Biochemist: The target is an FF domain-containing protein from Brassica: MVVEACVKRTEALEVKNKIAERMLERQEAFSVENVLEILYALPEVREWSPLYEAAMETLIDNEGNRRAFVTMKTDEAKIRFLELRTKIKRDDD

The starting minibinder is: SEEEVKRLKQQIKEAIAEINALMQQIKDNFIISEMNEARLEGWAFFLRMFFQAIQDPEVTARNLRKGLRFLKKLYRKVKRMIRQVKKEQ

Here is the predicted structure of the unmutated complex.
Amino acid sequence: MVVEACVKRTEALEVKNKIAERMLERQEAFSVENVLEILYALPEVREWSPLYEAAMETLIDNEGNRRAFVTMKTDEAKIRFLELRTKIKRDDD
Amino acid sequence: SEEEVKRLKQQIKEAIAEINALMQQIKDNFIISEMNEARLEGWAFFLRMFFQAIQDPEVTARNLRKGLRFLKKLYRKVKRMIRQVKKEQ
């Protein structure tokens, strides 16, 4: 009985620790810094283009946009998402 | 021209320093929301990257002028944040 209770408590703590680790990893993945690094790595988003500037501002200001942007599976999907949210095209000057 | 690039780099360095000082004043003097902490984090990250980017010998005056325009916009955003957080205190 006591040994069984100790094992169950240890297993519960291990689960809580795994959950906390996953939450921290998600928070870091959606952090402003990590998301902006992804934005800067997109080759079709020209530095200082109108899309670049608007994307940076919307990603800084909106966690939901950061989460959606990170979740897009391809560079093309990411860029199309930014174009939709900002109403600015990648080739706009 | 090479002289215009040098002048623009100096203006950018001065603007970055001034914006960083204002952002530090916000952190030191006010209780701020998680959203505003994220904004300060993002702006600080951008300023670090921008400072590194102007060290590139291939940077052009056109790129520097665009960057300086953005820094002026950022300065206004930081000033606006100061006014907002003062009212919230």

What is the site like?

Structural biologist: It is mostly helical, with the target's Val32, Leu36, Tyr40, Trp48, Tyr52, Met56 and Ile60 lying among acidic residues. All structures and outcomes here are computed, and none is a binding measurement.

Biochemist: I only have budget for variants that improve binding. Does arginine in place of Met49, in the binder's second helix, qualify?

Structural biologist: It qualifies; predicted binding goes up. The starting design cannot be placed reliably, whereas Arg49 forms a salt bridge with target Glu37 and rests against Tyr40. A long polar side chain plausibly suits this acidic patch. This becomes the parent, the design we build on.

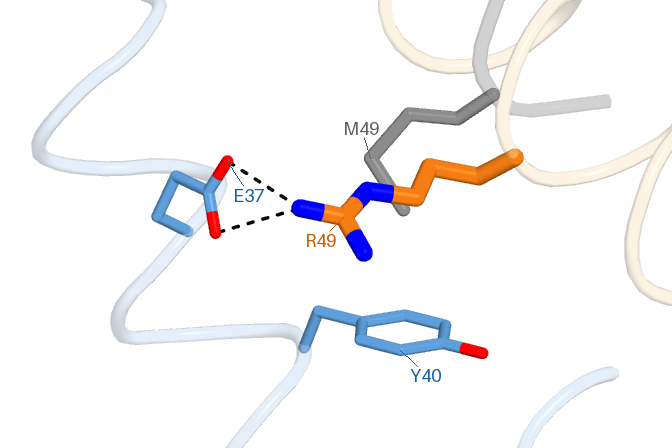
Arginine (orange) in place of Met49 (gray), with target Glu37 and Tyr40 (blue). Each close-up shows one of several predicted models, with close polar atoms joined by dashes; the text goes by what most predictions agree on, which may be fewer bonds.

Biochemist: With tyrosine in place of Glu41 and tryptophan in place of Arg49, is the binder less sticky?

Structural biologist: Yes, it is predicted to be less sticky. In the parent, Glu41 lies against target Val32 and Glu33, and Arg49 pairs with target Glu37. The variant has no dependable placement, and neither mutation can be blamed alone.

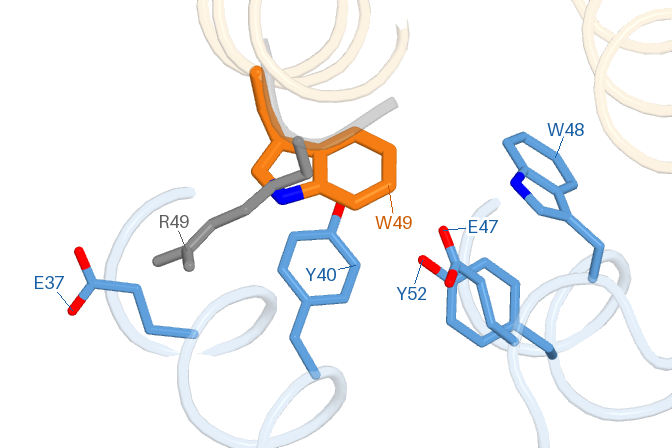
Tryptophan in place of Arg49, with target Glu37, Tyr40 and Trp48.

Biochemist: Sort leucine in place of Ala38 into one of three bins: stronger binder, weaker binder, or no change.

Structural biologist: Weaker binder, as modelled. Ala38, in the second helix, grazes target Val32 and Ile60. Leucine presses against Val32, and binder Val59 meets target Trp48, but binder Arg48 loses its salt bridge to target Glu33, which may outweigh the added packing.

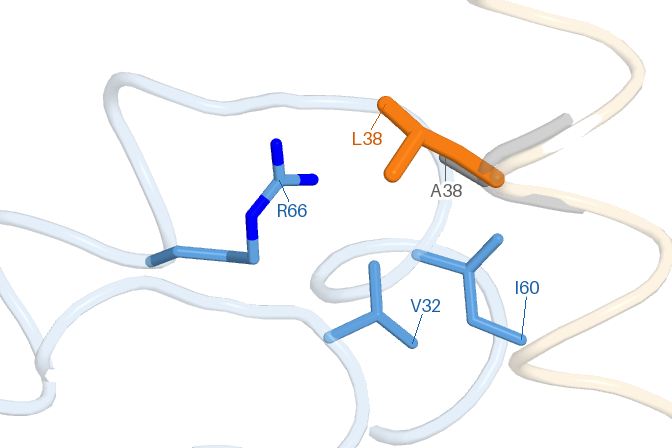
Leucine in place of Ala38, with target Val32 and Ile60.

Biochemist: Does tryptophan in place of Phe45 earn a share of my budget?

Structural biologist: It doesn't; predicted binding is flat. Either ring reaches from the second helix to target Glu33, Leu36 and Glu37, so the larger one finds no new partner.

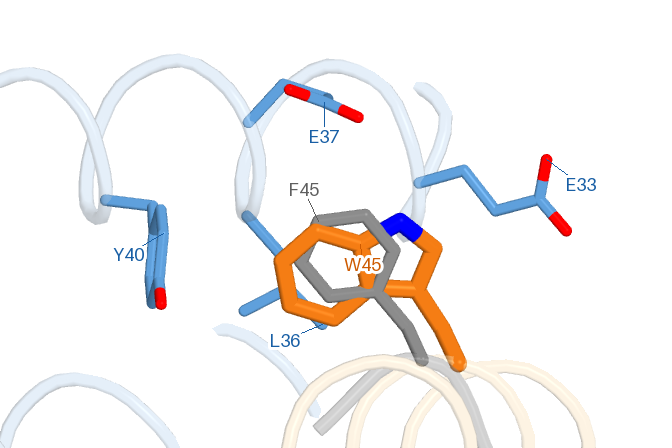
Tryptophan in place of Phe45, with target Glu33, Leu36 and Glu37.

Biochemist: Does threonine in place of Phe50 make the binder less sticky?

Structural biologist: No, it becomes far stickier in the prediction, and is the new parent. Both side chains sit against target Trp48, and the only addition, binder Lys66 near target Arg46, brings like charges together. The contacts don't explain the gain.

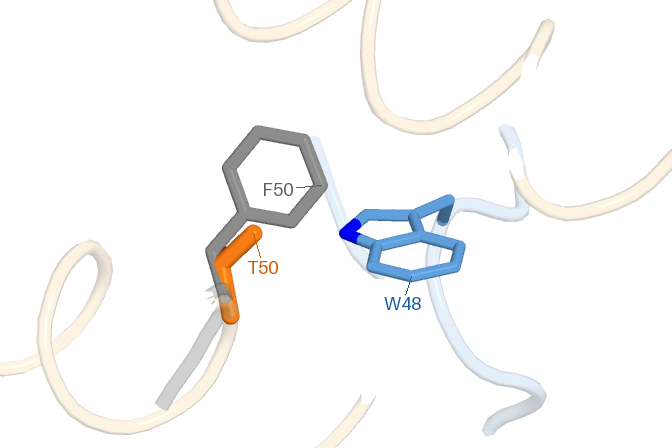
Threonine in place of Phe50, with target Trp48.

Biochemist: Which bin for methionine in place of Phe70, in the third helix?

Structural biologist: Stronger predicted binder, so it is carried forward. Methionine keeps the contacts with target Trp48 and Glu53 and adds Tyr52, perhaps because a flexible chain fits better among rings. Binder Arg62 and Lys66 also gain salt bridges to target Asp93, while binder Phe45 leaves target Glu33.

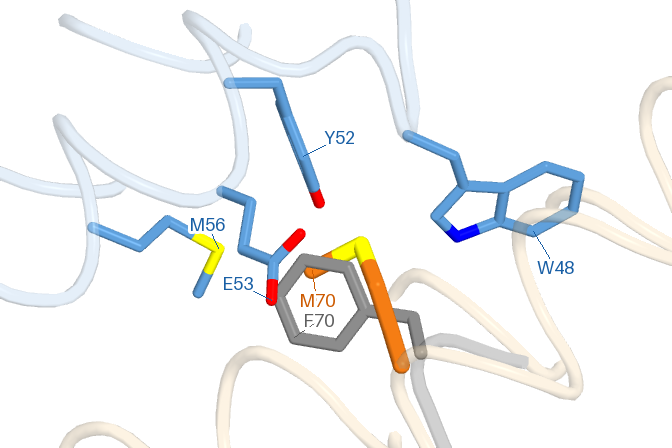
Methionine in place of Phe70, with target Trp48, Tyr52 and Glu53.

Biochemist: Is arginine in place of Glu41, together with serine in place of Phe45, worth funding?

Structural biologist: It is; computed binding rises, and both join the parent. Glu41 hydrogen-bonds to the backbone of target Glu33 but puts two negative charges close together; Arg41 makes a salt bridge there instead. Ser45 trades packing against target Leu36 and Glu37 for hydrogen bonds to Tyr40. The backbone of binder Phe46 also bonds to that tyrosine, and binder Ile54 reaches target Trp48, though binder Arg48 loses its bridge to Glu33. Either mutation, or both, could account for the gain.

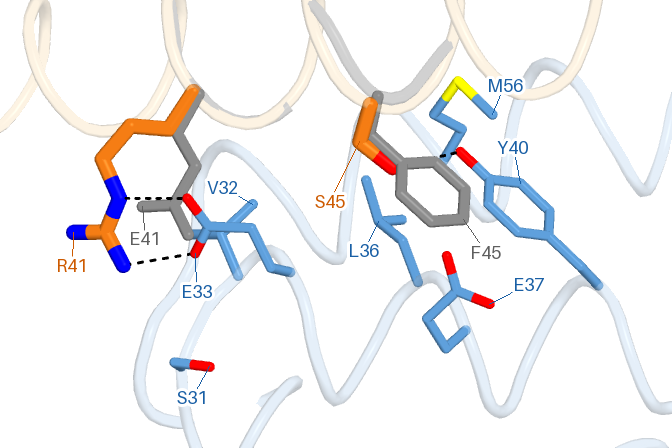
Arginine in place of Glu41 and serine in place of Phe45, with target Glu33, Leu36, Glu37 and Tyr40.

Biochemist: Is any stickiness lost with tyrosine in place of Gly42?

Structural biologist: Yes, the predicted loss is large. Gly42, in the second helix, just brushes target Val32, Leu36 and Ile60. With tyrosine, no convincing complex emerges, probably because the ring has no room.

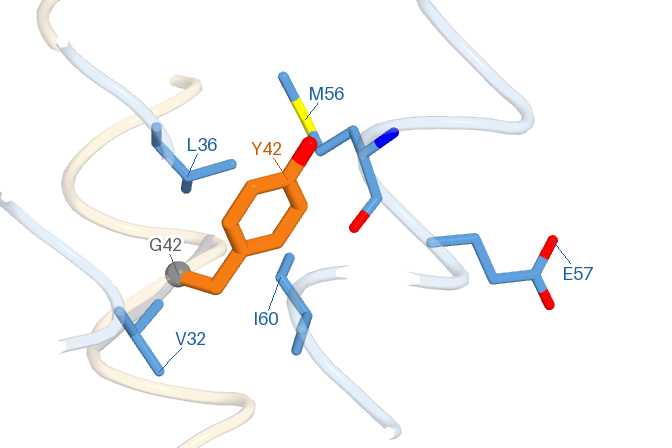
Tyrosine in place of Gly42, laid onto the parent's pose, with target Val32, Leu36 and Ile60.

Biochemist: And proline in place of Gly42: stronger, weaker or unchanged?

Structural biologist: Much weaker, by prediction. Glycine's light contact again gives way to an uncertain placement. Proline lacks the backbone hydrogen that a helix uses for bonding, so it may distort this stretch.

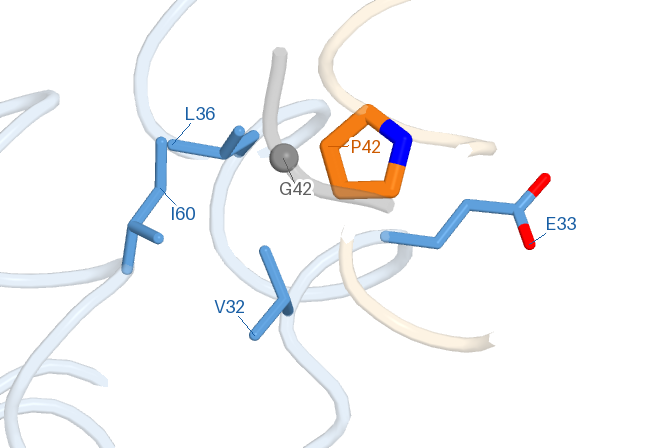
Proline in place of Gly42, with target Val32, Leu36 and Ile60.

Biochemist: Does arginine in place of Lys66 qualify as an improvement?

Structural biologist: It doesn't; modelled binding stays level. Lys66, in the third helix, pairs with target Asp93 but sits near Arg46. Arginine only skims target Trp48, Ser49, Pro50 and Asp93. Losing both an attraction and a repulsion may even out.

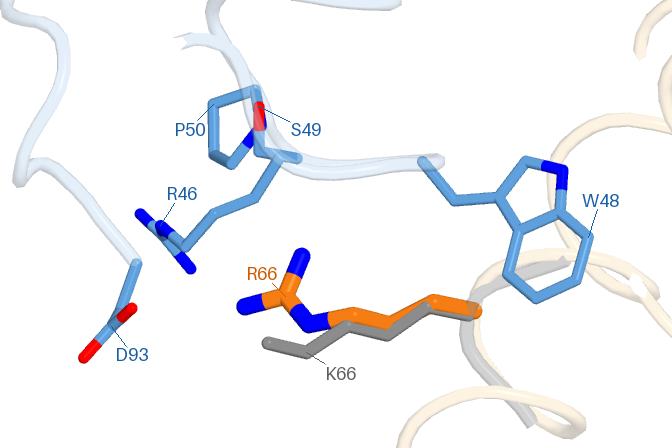
Arginine in place of Lys66, with target Arg46, Trp48 and Asp93.

Biochemist: Would glutamine in place of Arg49 leave the binder less sticky?

Structural biologist: No, it is expected to be about equally sticky. In this parent, Arg49 lies along target Tyr40 and forms its salt bridge with Glu47. Glutamine keeps that packing and hydrogen-bonds to Glu47, suggesting the charge is dispensable.

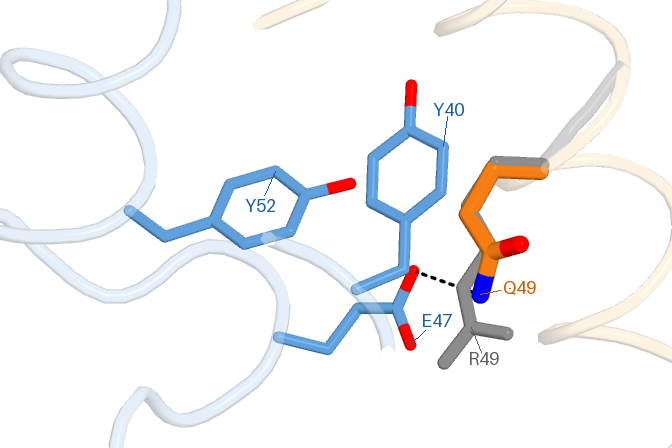
Glutamine in place of Arg49, with target Tyr40 and Glu47.

Biochemist: Where would you sort histidine in place of Arg49?

Structural biologist: Under no predicted change. Histidine also rests on target Tyr40 and replaces the salt bridge to Glu47 with a hydrogen bond, so several polar shapes seem to serve.

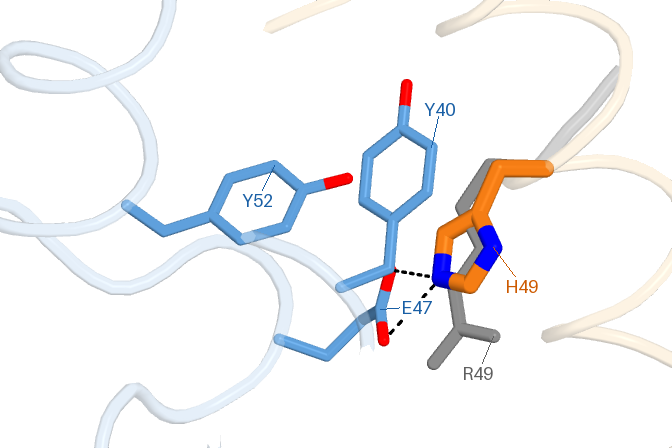
Histidine in place of Arg49, with target Tyr40 and Glu47.

Biochemist: Should I spend on glutamate in place of Asn63?

Structural biologist: No; computed binding is flat. Both side chains lean from the third helix onto target Trp48, and the added charge finds no partner.

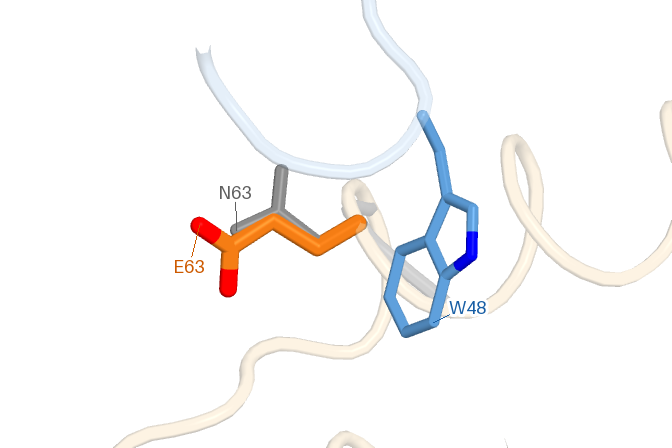
Glutamate in place of Asn63, with target Trp48.

Biochemist: Does alanine in place of Gly42 reduce stickiness?

Structural biologist: No, it is about as sticky in the model. Alanine makes fuller contact than glycine with target Val32 and Ile60, and binder Lys77 gains a salt bridge to target Glu57. A methyl group apparently fits without helping, and the parent keeps glycine.

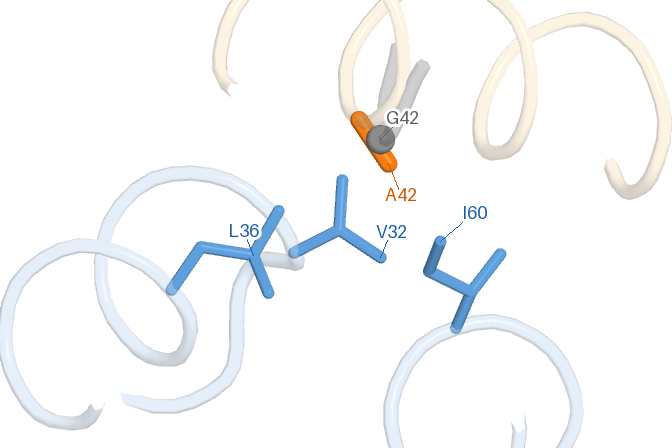
Alanine in place of Gly42, with target Val32, Leu36 and Ile60.

Biochemist: Which bin takes tryptophan in place of Gly42?

Structural biologist: Weaker binder, by a wide predicted margin. Glycine sits lightly against target Val32, Leu36 and Ile60, but the tryptophan variant has no trustworthy position. As with tyrosine, crowding is the likely cause.

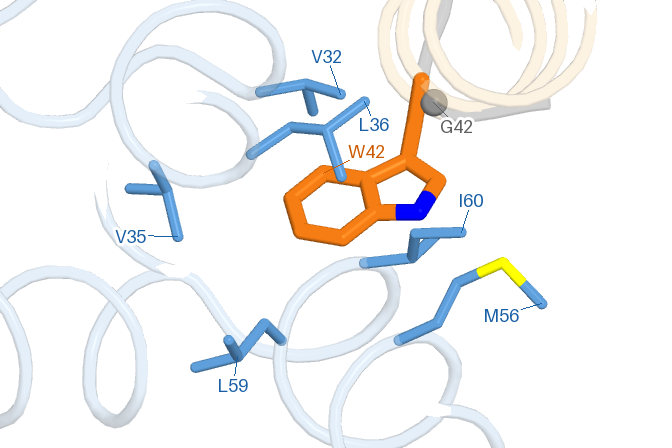
Tryptophan in place of Gly42, with target Val32, Leu36, Met56 and Ile60.

Biochemist: Does valine in place of Ala38 make the budget?

Structural biologist: It doesn't; predicted binding is essentially unchanged. Valine firms up alanine's faint contact with target Val32, which binder Arg41 now touches too. Leucine fares worse, but in a different parent, so size may not be the only reason.

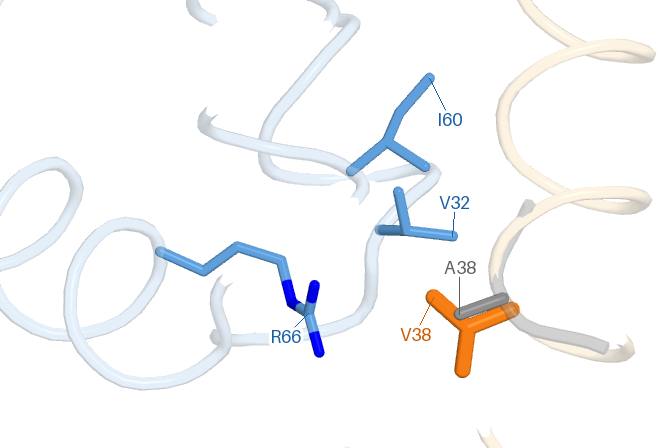
Valine in place of Ala38, with target Val32 and Ile60.

Biochemist: Which design comes out best overall?

Structural biologist: The one carrying Arg41, Ser45, Arg49, Thr50 and Met70. It has a confidently modelled interface and is predicted to bind far better than the start: SEEEVKRLKQQIKEAIAEINALMQQIKDNFIISEMNEARLRGWASFLRRTFQAIQDPEVTARNLRKGLRMLKKLYRKVKRMIRQVKKEQ

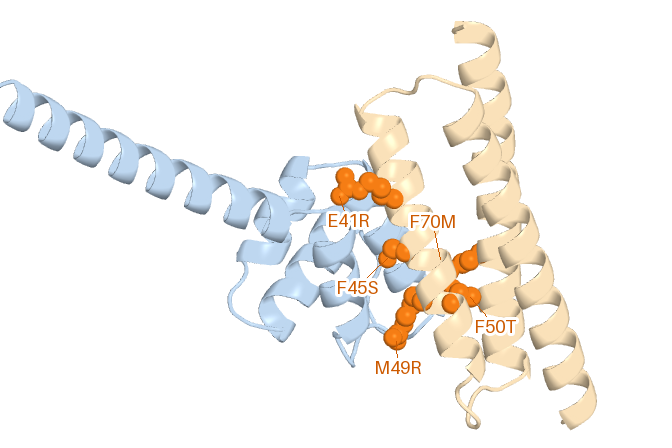
The final complex, with the target pale blue, the binder pale orange and side chains that differ from the start as orange spheres.

Biochemist: So what does this target want from a binder?

Structural biologist: The predictions favor two helices that surround target Trp48, using binder Phe46, Thr50, Ala53, Ile54, Asn63, Leu64 and Met70. Flexible methionine is preferred to phenylalanine at 70, as is small threonine at 50, which hydrogen-bonds to that tryptophan in the final complex. Target Tyr40 takes hydrogen bonds from binder Ser45 and the Phe46 backbone. Binder position 49 suits a polar side chain that lies on this tyrosine and reaches a glutamate: arginine, glutamine or histidine.

Around that core, the favored design meets acids with positive charges: binder Arg39 pairs with target Asp61, Arg41 with Glu33, Lys73 with Glu53, and Arg62 and Lys66 with Asp93. Extra bulk at binder position 38 brings no predicted benefit. Above all, the predictions favor keeping position 42 as small as glycine or alanine, and avoiding aromatic rings or proline there.